An antibody Fv against the C-terminal OB-fold domain of ChsH2

The most distinctive feature of this site was a phenylalanine held in a loop between two glycines, an aromatic side chain offered to the binder. The target was the ChsH2 C-terminal OB-fold domain-containing protein from Leptospira ryugenii, and the binder was an antibody Fv, heavy chain H: and light chain L:. Both the structures and the verdicts here were computed by a structure prediction model; nothing was measured in an assay.

Target sequence: MNTLEWKGTQCKECGFIVAEDVLDCPSCGSSNLESVPIPETGAIYSFTVVHVGFGYMAERAPYILAIIELNPATKLTTVLEDVSDLQKIKIGTQVKLKRIDDQIGPIFSPT
Starting binder: VH: EVQLVESGGGLVQPGGSLRLSCAASGFTDIDYLDHWVRQAPGKGLEWVASIIPVFGTKSYADSVKGRFTISADTSKNTAYLQMNSLRAEDTAVYYCARLIVENIAYWGQGTLVTVSS VL: DIQMTQSPSSLSASVGDRVTITCRASQSISNLLAWYQQKPGKAPKLLIYSATSLQSGVPSRFSGSRSGTDFTLTISSLQPEDFATYYCQQDKTPPFTFGQGTKVEIK

A model of the two together, with the target as the first chain:
């Protein structure tokens, strides 16, 4: 069962991609939209280590919370995995989609 | 000092709609979970819906799935509950609550929703 | 879904009594359980988070404990302001269910 869909909405007029379902493009206001897969690669825009979480994330701490720039118009907040050494990642580090998590959504790893 | 303030409650006929707002102030965390919890007159607490704004993940009680939609506007630090196809059994005080790190929880004062002919 | 079975549903007690309220989860929730106090006409107030941690500003007569899936709220010496309804809630996974509540009344 592949019922977990990680898809965004892309504006056919201006190309803006949003990670959620919307009725109108947040960038240009067009209703000419299509469902697209979220880009599977990106770069770290910012990150931090979360040492104490909330709810089920408490059991996952510590984890790396990151904002990923998928393209100039699209940022996604998620968790990074497979980071063995924090000193080896920085703003601009290339990342790739690793897996879809039921509670976090798309999880990325350094390339 | 942190605060949550609900608004948007009122009297509505069955089949009608309302949108509740939960305005948060004083919070600095970006990593949190917002709940809507309701309490019918003389009854216990019932969880309704939750959102984790940083991830966009949402969940709903079976009793409201397909009728209620939770959302958030993080730029305004506000959560919303869109309630459609309202029924008499939805009559309750609706609270918002926020869980931050360590599951420390804060609550608003509640807003009353009455669904009656 | 995780069921939270809270007991008793009500109790009568005198000032100074030791009061114990229990919640049992139908499956493991780790320590992801909160205890709330609610007075009539007021929002719930957090007493205990993460099963055993006392919220800031809550008197030390309140304590929480856990044994497996059994959770206990204890008031060591009941005070007049403690007459209220108490709820547990699991924080582990949706639906984030509450116990049915325990009303603590004056004997």
């Amino acid at each position: 069962m592949n019922t977990l869909e990680w898809k965004g909405t892309q504006c056919k007029e201006c190309g803006f991609i949003v990670a959620e379902d919307v009725l109108d493009c947040p960038s240009c206001g067009s209703s000419n939209l299509e469902s697209v897969p979220i880009p599977e690669t990106g770069a770290i825009y910012s990150f931090t280590v979360v040492h104490v979480g909330f709810g089920y994330m408490a059991e996952r701490a510590p984890y790396i919370l990151a904002i990923i720039e998928l393209n100039p118009a699209t940022k996604l907040t998620t968790v990074l995995e497979d980071v063995s050494d924090l000193q080896k990642i920085k703003i601009g580090t290339q990342v790739k989609l690793k897996r879809i998590d039921d509670q976090i959504g798309p999880i990325f790893s350094p390339t | 000092e942190v605060q949550l303030v609900e608004s948007g409650g009122g009297l509505v006929q069955p089949g009608g709609s309302l949108r509740l707002s939960c305005a948060a102030s004083g919070f600095t965390d970006i990593d949190y979970l917002d709940h809507w919890v309701r309490q019918a007159p003389g009854k216990g607490l019932e969880w309704v819906a939750s959102i984790i704004p940083v991830f966009g993940t949402k969940s709903y009680a079976d009793s409201v799935k397909g009728r209620f939609t939770i959302s958030a506007d993080t730029s305004k630090n506000t959560a919303y509950l869109q309630m459609n196809s309202l029924r008499a059994e939805d009559t309750a005080v609706y609270y918002c609550a926020r869980l931050i790190v360590e599951n420390i929880a804060y609550w608003g004062q509640g807003t009353l929703v009455t669904v009656s002919s | 879904d995780i069921q939270m079975t809270q007991s008793p549903s009500s109790l009568s007690a005198s000032v100074g009594d030791r009061v114990t309220i229990t919640c049992r989860a139908s499956q493991s929730i780790s320590n992801l359980l909160a205890w709330y106090q609610q007075k009539p006409g007021k929002a719930p107030k957090l007493l205990i988070y993460s099963a055993t941690s006392l919220q800031s500003g809550v008197p030390s007569r309140f304590s929480g404990s856990r044994s497996g899936t059994d959770f206990t709220l204890t008031i060591s010496s009941l005070q007049p302001e403690d007459f209220a309804t108490y709820y547990c809630q699991q924080d582990k996974t949706p639906p984030f269910t509450f116990g049915q509540g325990t009303k603590v009344e004056i004997k």

Numbering ran sequentially along each chain, not by an antibody scheme. In the starting model, H:Asp31, H:Leu33 and H:Ile52 met target Phe54, while H:Phe55 reached a greasy patch around target Leu65 and Ile104. H:Thr57 and H:Asn103 hydrogen-bonded to the target backbone, and L:Lys92 formed a salt bridge with target Glu59. Each mutant was compared with the working design, the best so far.

1. The first mutant carried H:F55L/L:P94L. H:Phe55, in CDR-H2, lay against target Met57, Leu65, Thr78 and Ile104; L:Pro94, in CDR-L3, had no lasting contact. Predicted binding was weaker, and the working design stayed as it was. Neither leucine was placed reliably. Leucine is smaller than phenylalanine and has no ring, so it may have filled the greasy patch less well.

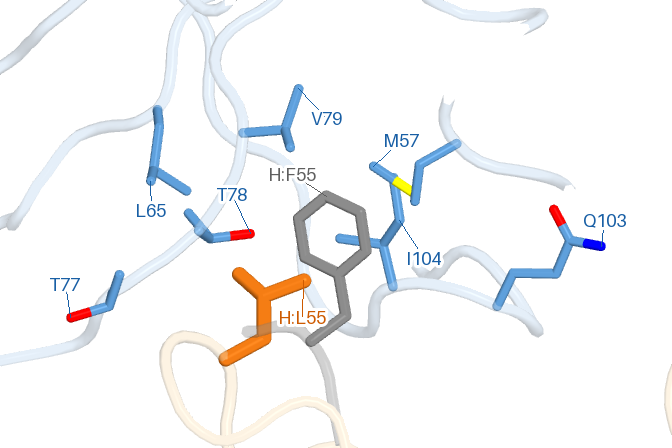
Close-up of H:F55L, old side chain gray, new one orange, with target residues including Met57, Leu65 and Ile104 in blue. Here and below, any dashes link polar atoms that lie close in one sampled model; the discussion ignores those that don't recur across predictions.

2. Next came H:N103T/L:L32T. H:Asn103, in CDR-H3, hydrogen-bonded to the backbone of target Gly55 and touched that residue; L:Leu32, in CDR-L1, rested on target Glu59. Predicted affinity fell by a large margin, and the pair was dropped. The model gave no dependable position for either threonine, so the loss could not be divided between them.

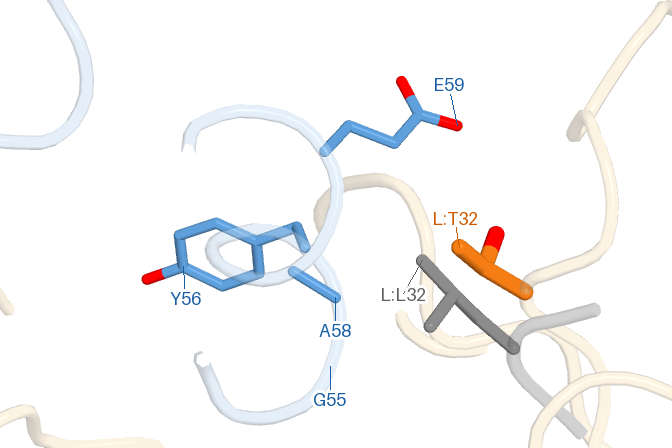
Close-up of L:L32T with target Gly55, Tyr56, Ala58 and Glu59.

3. This mutant paired H:I30K with H:V101A. H:Ile30, in CDR-H1, had no stable partner, whereas H:Val101, in CDR-H3, leaned on target Val52. Predicted binding was weaker, and neither swap was kept. Both new side chains were poorly resolved. Alanine is shorter than valine, which probably left less surface to meet Val52.

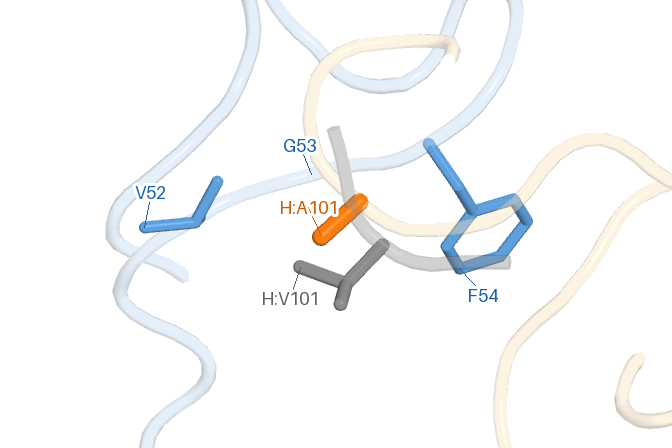
Close-up of H:V101A with target Val52, Gly53 and Phe54.

4. A single swap followed at the same CDR-H3 position, H:V101K, again replacing the valine that met target Val52. Predicted affinity was essentially unchanged, so the working design stood. H:Lys101 made only light contact with target Val52, Gly53 and Phe54, while L:Pro94 now touched target Tyr56. Lysine's long hydrocarbon stem may have made up for the missing valine.

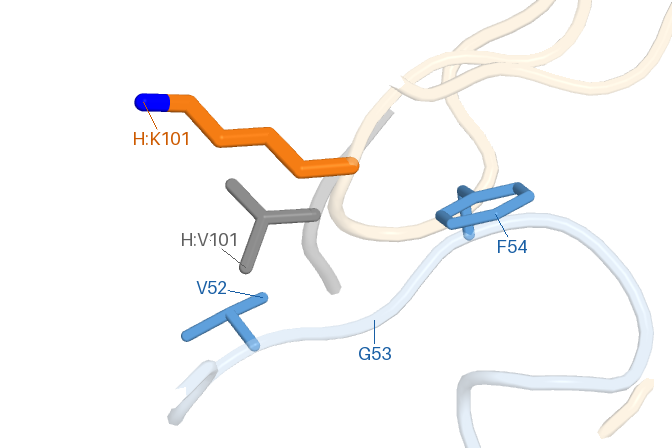
Close-up of H:V101K with target Val52, Gly53 and Phe54.

5. Two CDR-H2 swaps came together in H:V54I/H:K58R. H:Val54 had touched target Thr77; H:Lys58 had no settled contact. Predicted binding was stronger, and both swaps entered the working design. H:Ile54 now met target Leu65, and H:Arg58 hydrogen-bonded to the backbone of target Asp24 and lay against Pro26. Isoleucine's extra bulk may have helped it reach Leu65, but the pair did not show which swap mattered.

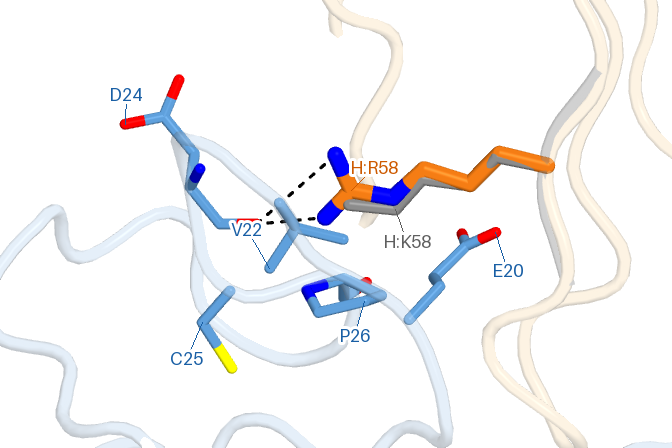
Close-up of H:K58R, the old binder laid onto the new pose, with target residues including Asp24 and Pro26.

6. The next mutant was H:L33I/H:G56I. H:Leu33, in CDR-H1, now covered both target Phe54 and Tyr56; H:Gly56, in CDR-H2, lightly grazed target Phe16, Glu20 and Pro26. Predicted affinity fell, and the working design was retained. Neither isoleucine had a trustworthy placement. Replacing glycine with a bulky side chain may have crowded that close passage, though the leucine swap could equally have contributed.

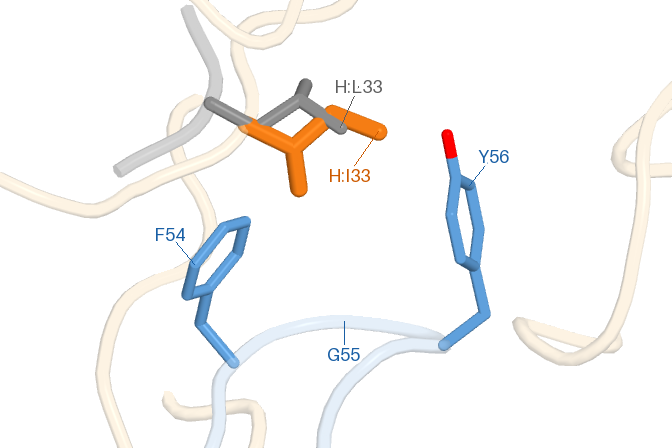
Close-up of H:L33I with target Phe54, Gly55 and Tyr56.

7. Then came H:I30R/H:I100L. H:Ile30 still lacked a lasting contact, and H:Ile100, in CDR-H3, brushed target Gly53, Phe54 and Gly55. Predicted binding was weaker, so both swaps were left behind. H:Arg30 found no stable partner, and H:Leu100 kept slight contact with Phe54 and Gly55 only. Those small changes did not really explain the result.

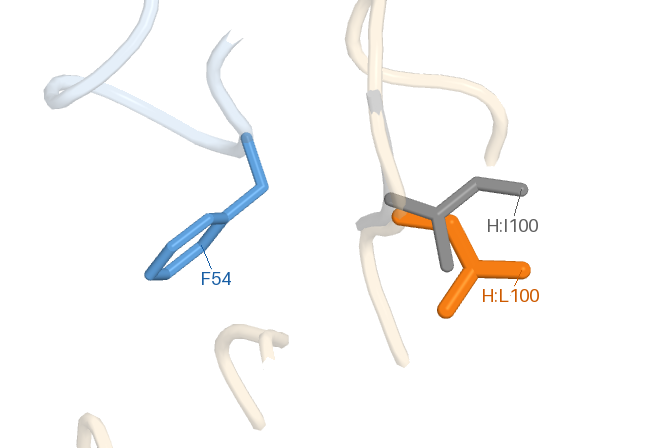
Close-up of H:I100L with target Phe54.

8. H:I54Y was joined by H:L99Q. H:Ile54, in CDR-H2, met target Leu65, and H:Leu99, in CDR-H3, lightly touched target Phe54 and Gly55. Predicted affinity dropped sharply, and the working design did not move. Neither new side chain was modelled with confidence. Both swaps brought polar groups to places where greasy side chains had faced the target, a likely cost.

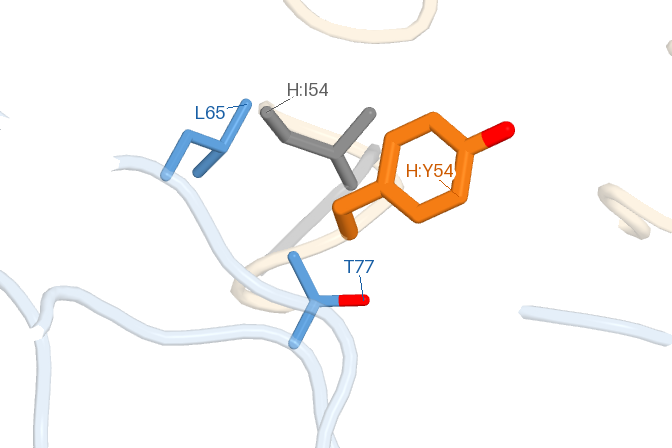
Close-up of H:I54Y with target Leu65 and Thr77.

9. The following mutant was H:Y32D/H:F55W. H:Tyr32, in CDR-H1, made slight contact with target Phe54; H:Phe55 was buried against target Met57, Leu65, Thr77, Thr78 and Ile104. Predicted binding was far weaker, and neither swap survived. No new contacts could be read for either residue. Tryptophan may simply have been too large for the space phenylalanine had occupied, but the new charge at position 32 was a second suspect.

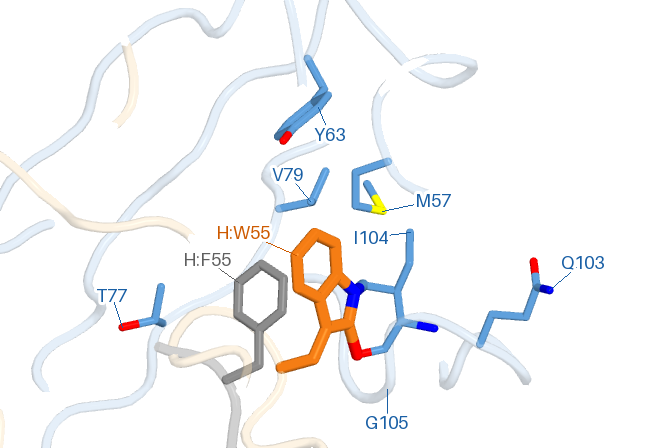
Close-up of H:F55W with target residues including Met57, Thr77 and Ile104.

10. H:Y32K came with H:T57V. The tyrosine still grazed target Phe54, while H:Thr57, in CDR-H2, hydrogen-bonded to the backbone of target Gln103 and touched Gln103 and Ile104. Predicted affinity fell steeply, and the working design held. Both replacements were left without a clear pose. Valine's side chain cannot hydrogen-bond, so losing the link to Gln103 probably contributed.

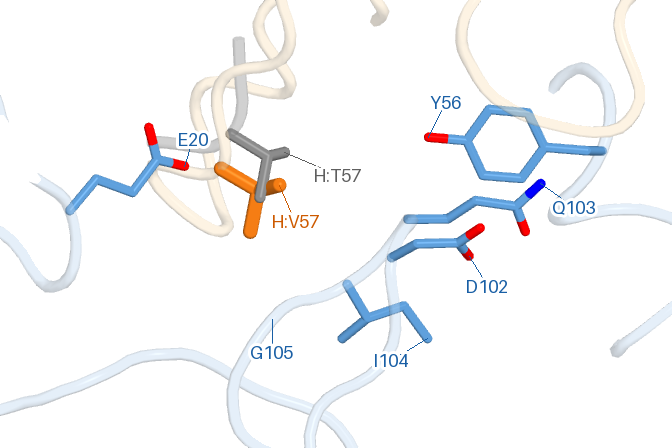
Close-up of H:T57V with target residues including Asp102, Gln103 and Ile104.

11. Here H:R58K was combined with H:E102S. H:Arg58 held the backbone of target Asp24 and lay against Pro26; H:Glu102, in CDR-H3, touched target Val52 and shared a backbone-to-backbone hydrogen bond with Gly53. Predicted binding was about level, so the working design was not replaced. H:Lys58 lost its settled contacts, but H:Ser102 kept the hydrogen bond to Gly53, which would be expected of a bond that does not use the side chain.

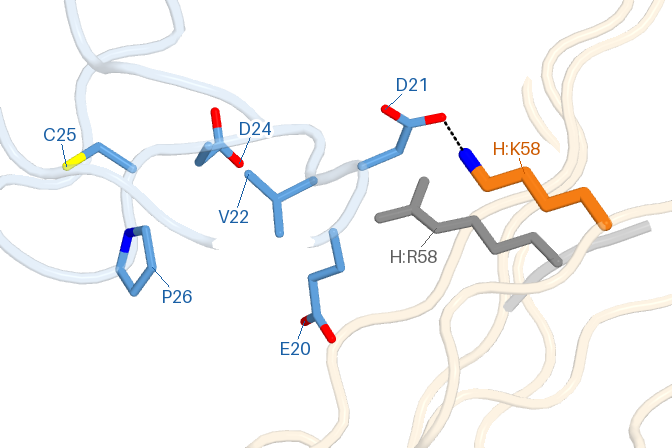
Close-up of H:R58K with target residues including Asp21, Asp24 and Pro26.

12. The next pair was H:D31E/H:I54N. H:Asp31, in CDR-H1, lay against target Phe54, and H:Ile54 against Leu65. Predicted affinity was much lower, and both swaps were discarded. The model was unsure of both new side chains. Asparagine is polar, and probably a poor partner for Leu65.

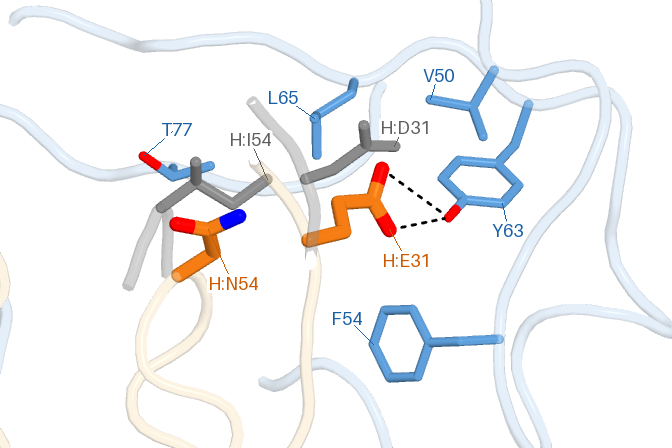
Close-up of H:D31E and H:I54N with target residues including Phe54, Tyr63 and Leu65.

13. Two isoleucines were trimmed in H:I52V/H:I100V. H:Ile52, in CDR-H2, covered target Phe54 and Tyr56; H:Ile100 made light contact with Gly53, Phe54 and Gly55. Predicted binding barely shifted, and the working design remained. H:Val52 kept Phe54 but lost Tyr56, while H:Val100 kept the same light contacts. Valine is still greasy, which may be why the trim was tolerated.

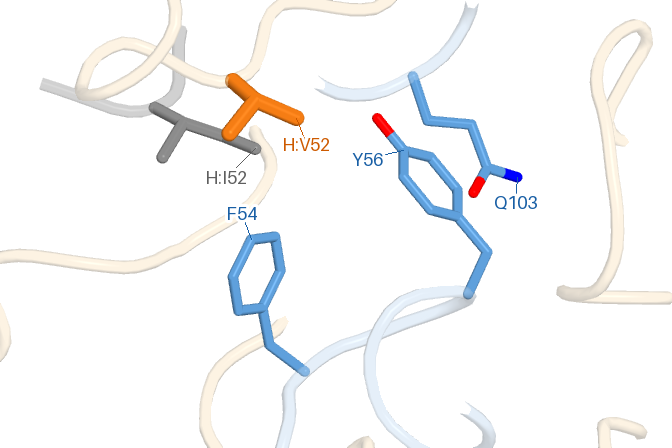
Close-up of H:I52V with target Phe54, Tyr56 and Gln103.

14. H:R58K returned, this time with L:L32Y. H:Arg58 had its contacts with target Asp24 and Pro26, and L:Leu32 rested on Glu59. Predicted affinity fell, so neither swap was adopted. Both new side chains were ill-defined. The same lysine had been tolerated beside H:E102S, which pointed suspicion at the larger, more polar tyrosine without proving it.

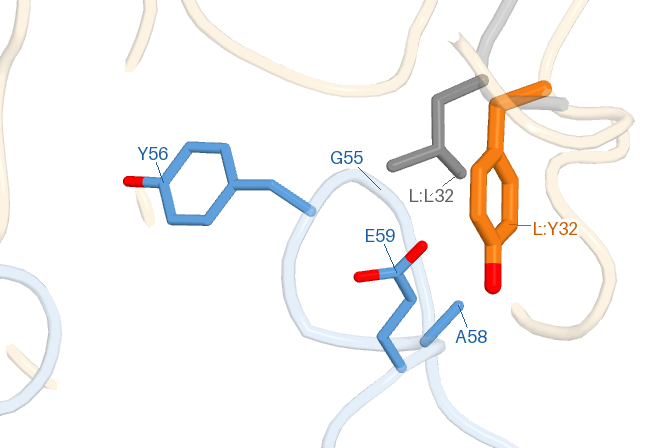
Close-up of L:L32Y with target Gly55, Tyr56, Ala58 and Glu59.

15. H:I54A was made with L:D91V. H:Ile54 met target Leu65; L:Asp91, in CDR-L3, made faint contact with Gly55 and Tyr56. Predicted binding was far weaker, and the working design carried on. Neither replacement could be located reliably. Alanine was probably too small to replace isoleucine's contact with Leu65.

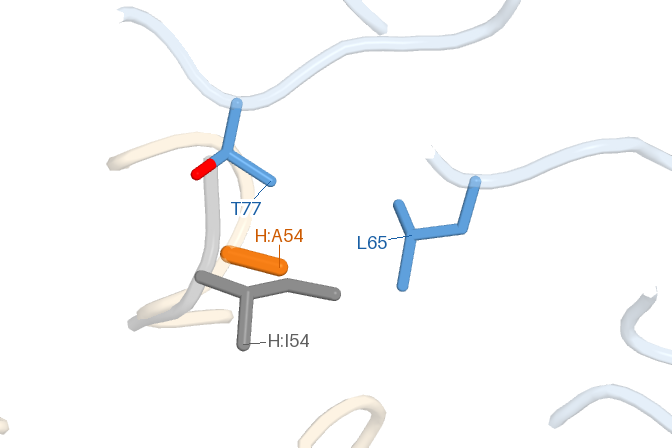
Close-up of H:I54A with target Leu65 and Thr77.

16. H:V101K was made again, alone, now beside H:Ile54 and H:Arg58. The valine still met target Val52. Predicted affinity rose this time, and the lysine joined the working design. H:Lys101 also rested on Val52, while a hydrogen bond between L:Ser30 and target Glu59 disappeared. Those contacts did not account for the gain, nor for the difference from the earlier attempt.

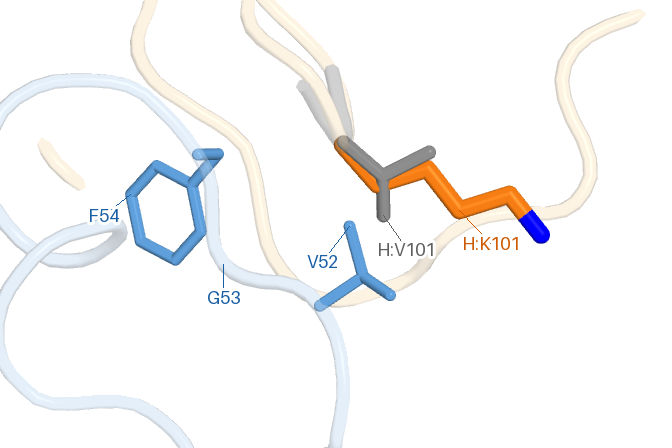
Close-up of H:V101K with target Val52, Gly53 and Phe54.

17. This mutant carried H:L33M/H:N103S. H:Leu33 covered target Phe54 and Tyr56, and H:Asn103 hydrogen-bonded to the backbone of Gly55 while touching it. Predicted binding was stronger, and both swaps were kept. H:Met33 held the same two aromatics, and H:Ser103 kept its hydrogen bond. H:Asp31 gained a hydrogen bond with Tyr63, and L:Leu32 reached Gly55 and Tyr56; H:Thr57 lost Ile104 and L:Pro94 lost Tyr56. Flexible methionine may have suited the aromatic pair, but the two swaps were not separated.

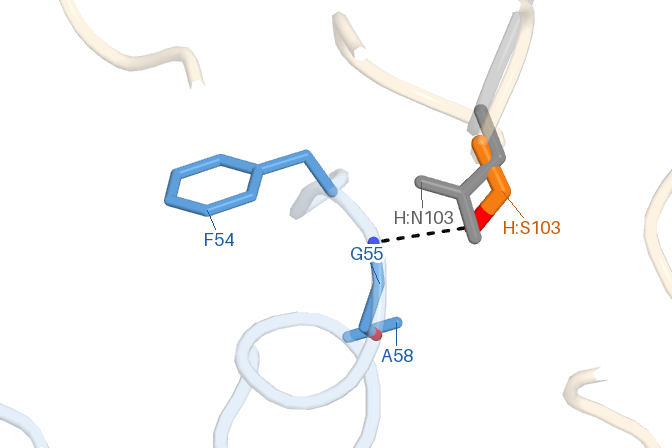
Close-up of H:N103S with target Phe54, Gly55 and Ala58.

That mutant was the best overall, with H:V54I, H:K58R, H:V101K, H:L33M and H:N103S together. Its predicted binding was far stronger than the starting binder's, though the model was only moderately confident in the interface.

Final binder: VH: EVQLVESGGGLVQPGGSLRLSCAASGFTDIDYMDHWVRQAPGKGLEWVASIIPIFGTRSYADSVKGRFTISADTSKNTAYLQMNSLRAEDTAVYYCARLIKESIAYWGQGTLVTVSS VL: DIQMTQSPSSLSASVGDRVTITCRASQSISNLLAWYQQKPGKAPKLLIYSATSLQSGVPSRFSGSRSGTDFTLTISSLQPEDFATYYCQQDKTPPFTFGQGTKVEIK

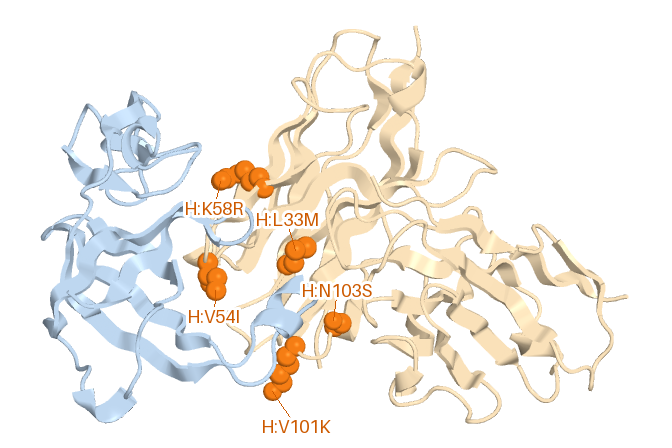
The whole final complex, target pale blue and binder pale orange, with the side chains that differ from the start as orange spheres.

So what did this target want, as far as the predictions went? Around target Phe54 and Tyr56 they favored greasy side chains: methionine or leucine at H:33, and isoleucine at H:52, where valine was tolerated. At H:54 they favored isoleucine against Leu65; tyrosine, asparagine and alanine all came with large predicted losses, though always beside a second swap. H:55 favored phenylalanine, since both leucine and tryptophan appeared in weaker pairs.

Hydrogen bonds to the target backbone mattered too. The predictions favored keeping threonine at H:57 for Gln103, and a small polar residue at H:103 for Gly55. Serine served there; threonine failed, but only alongside a light-chain change. At H:102 the backbone made the bond, so the side chain looked replaceable.

At H:101 lysine was neutral or helpful depending on its surroundings, while alanine sat in a losing pair. Arginine at H:58 gained contacts, yet lysine there was tolerated once. On the light chain, leucine at L:32 was favored over threonine or tyrosine, again with paired doubt, and L:Lys92 kept its salt bridge with Glu59 but was never varied.

The predictions advised against charge at H:30 or H:32 and bulk at H:56, all seen only in pairs. Testing those swaps singly would be the natural next step.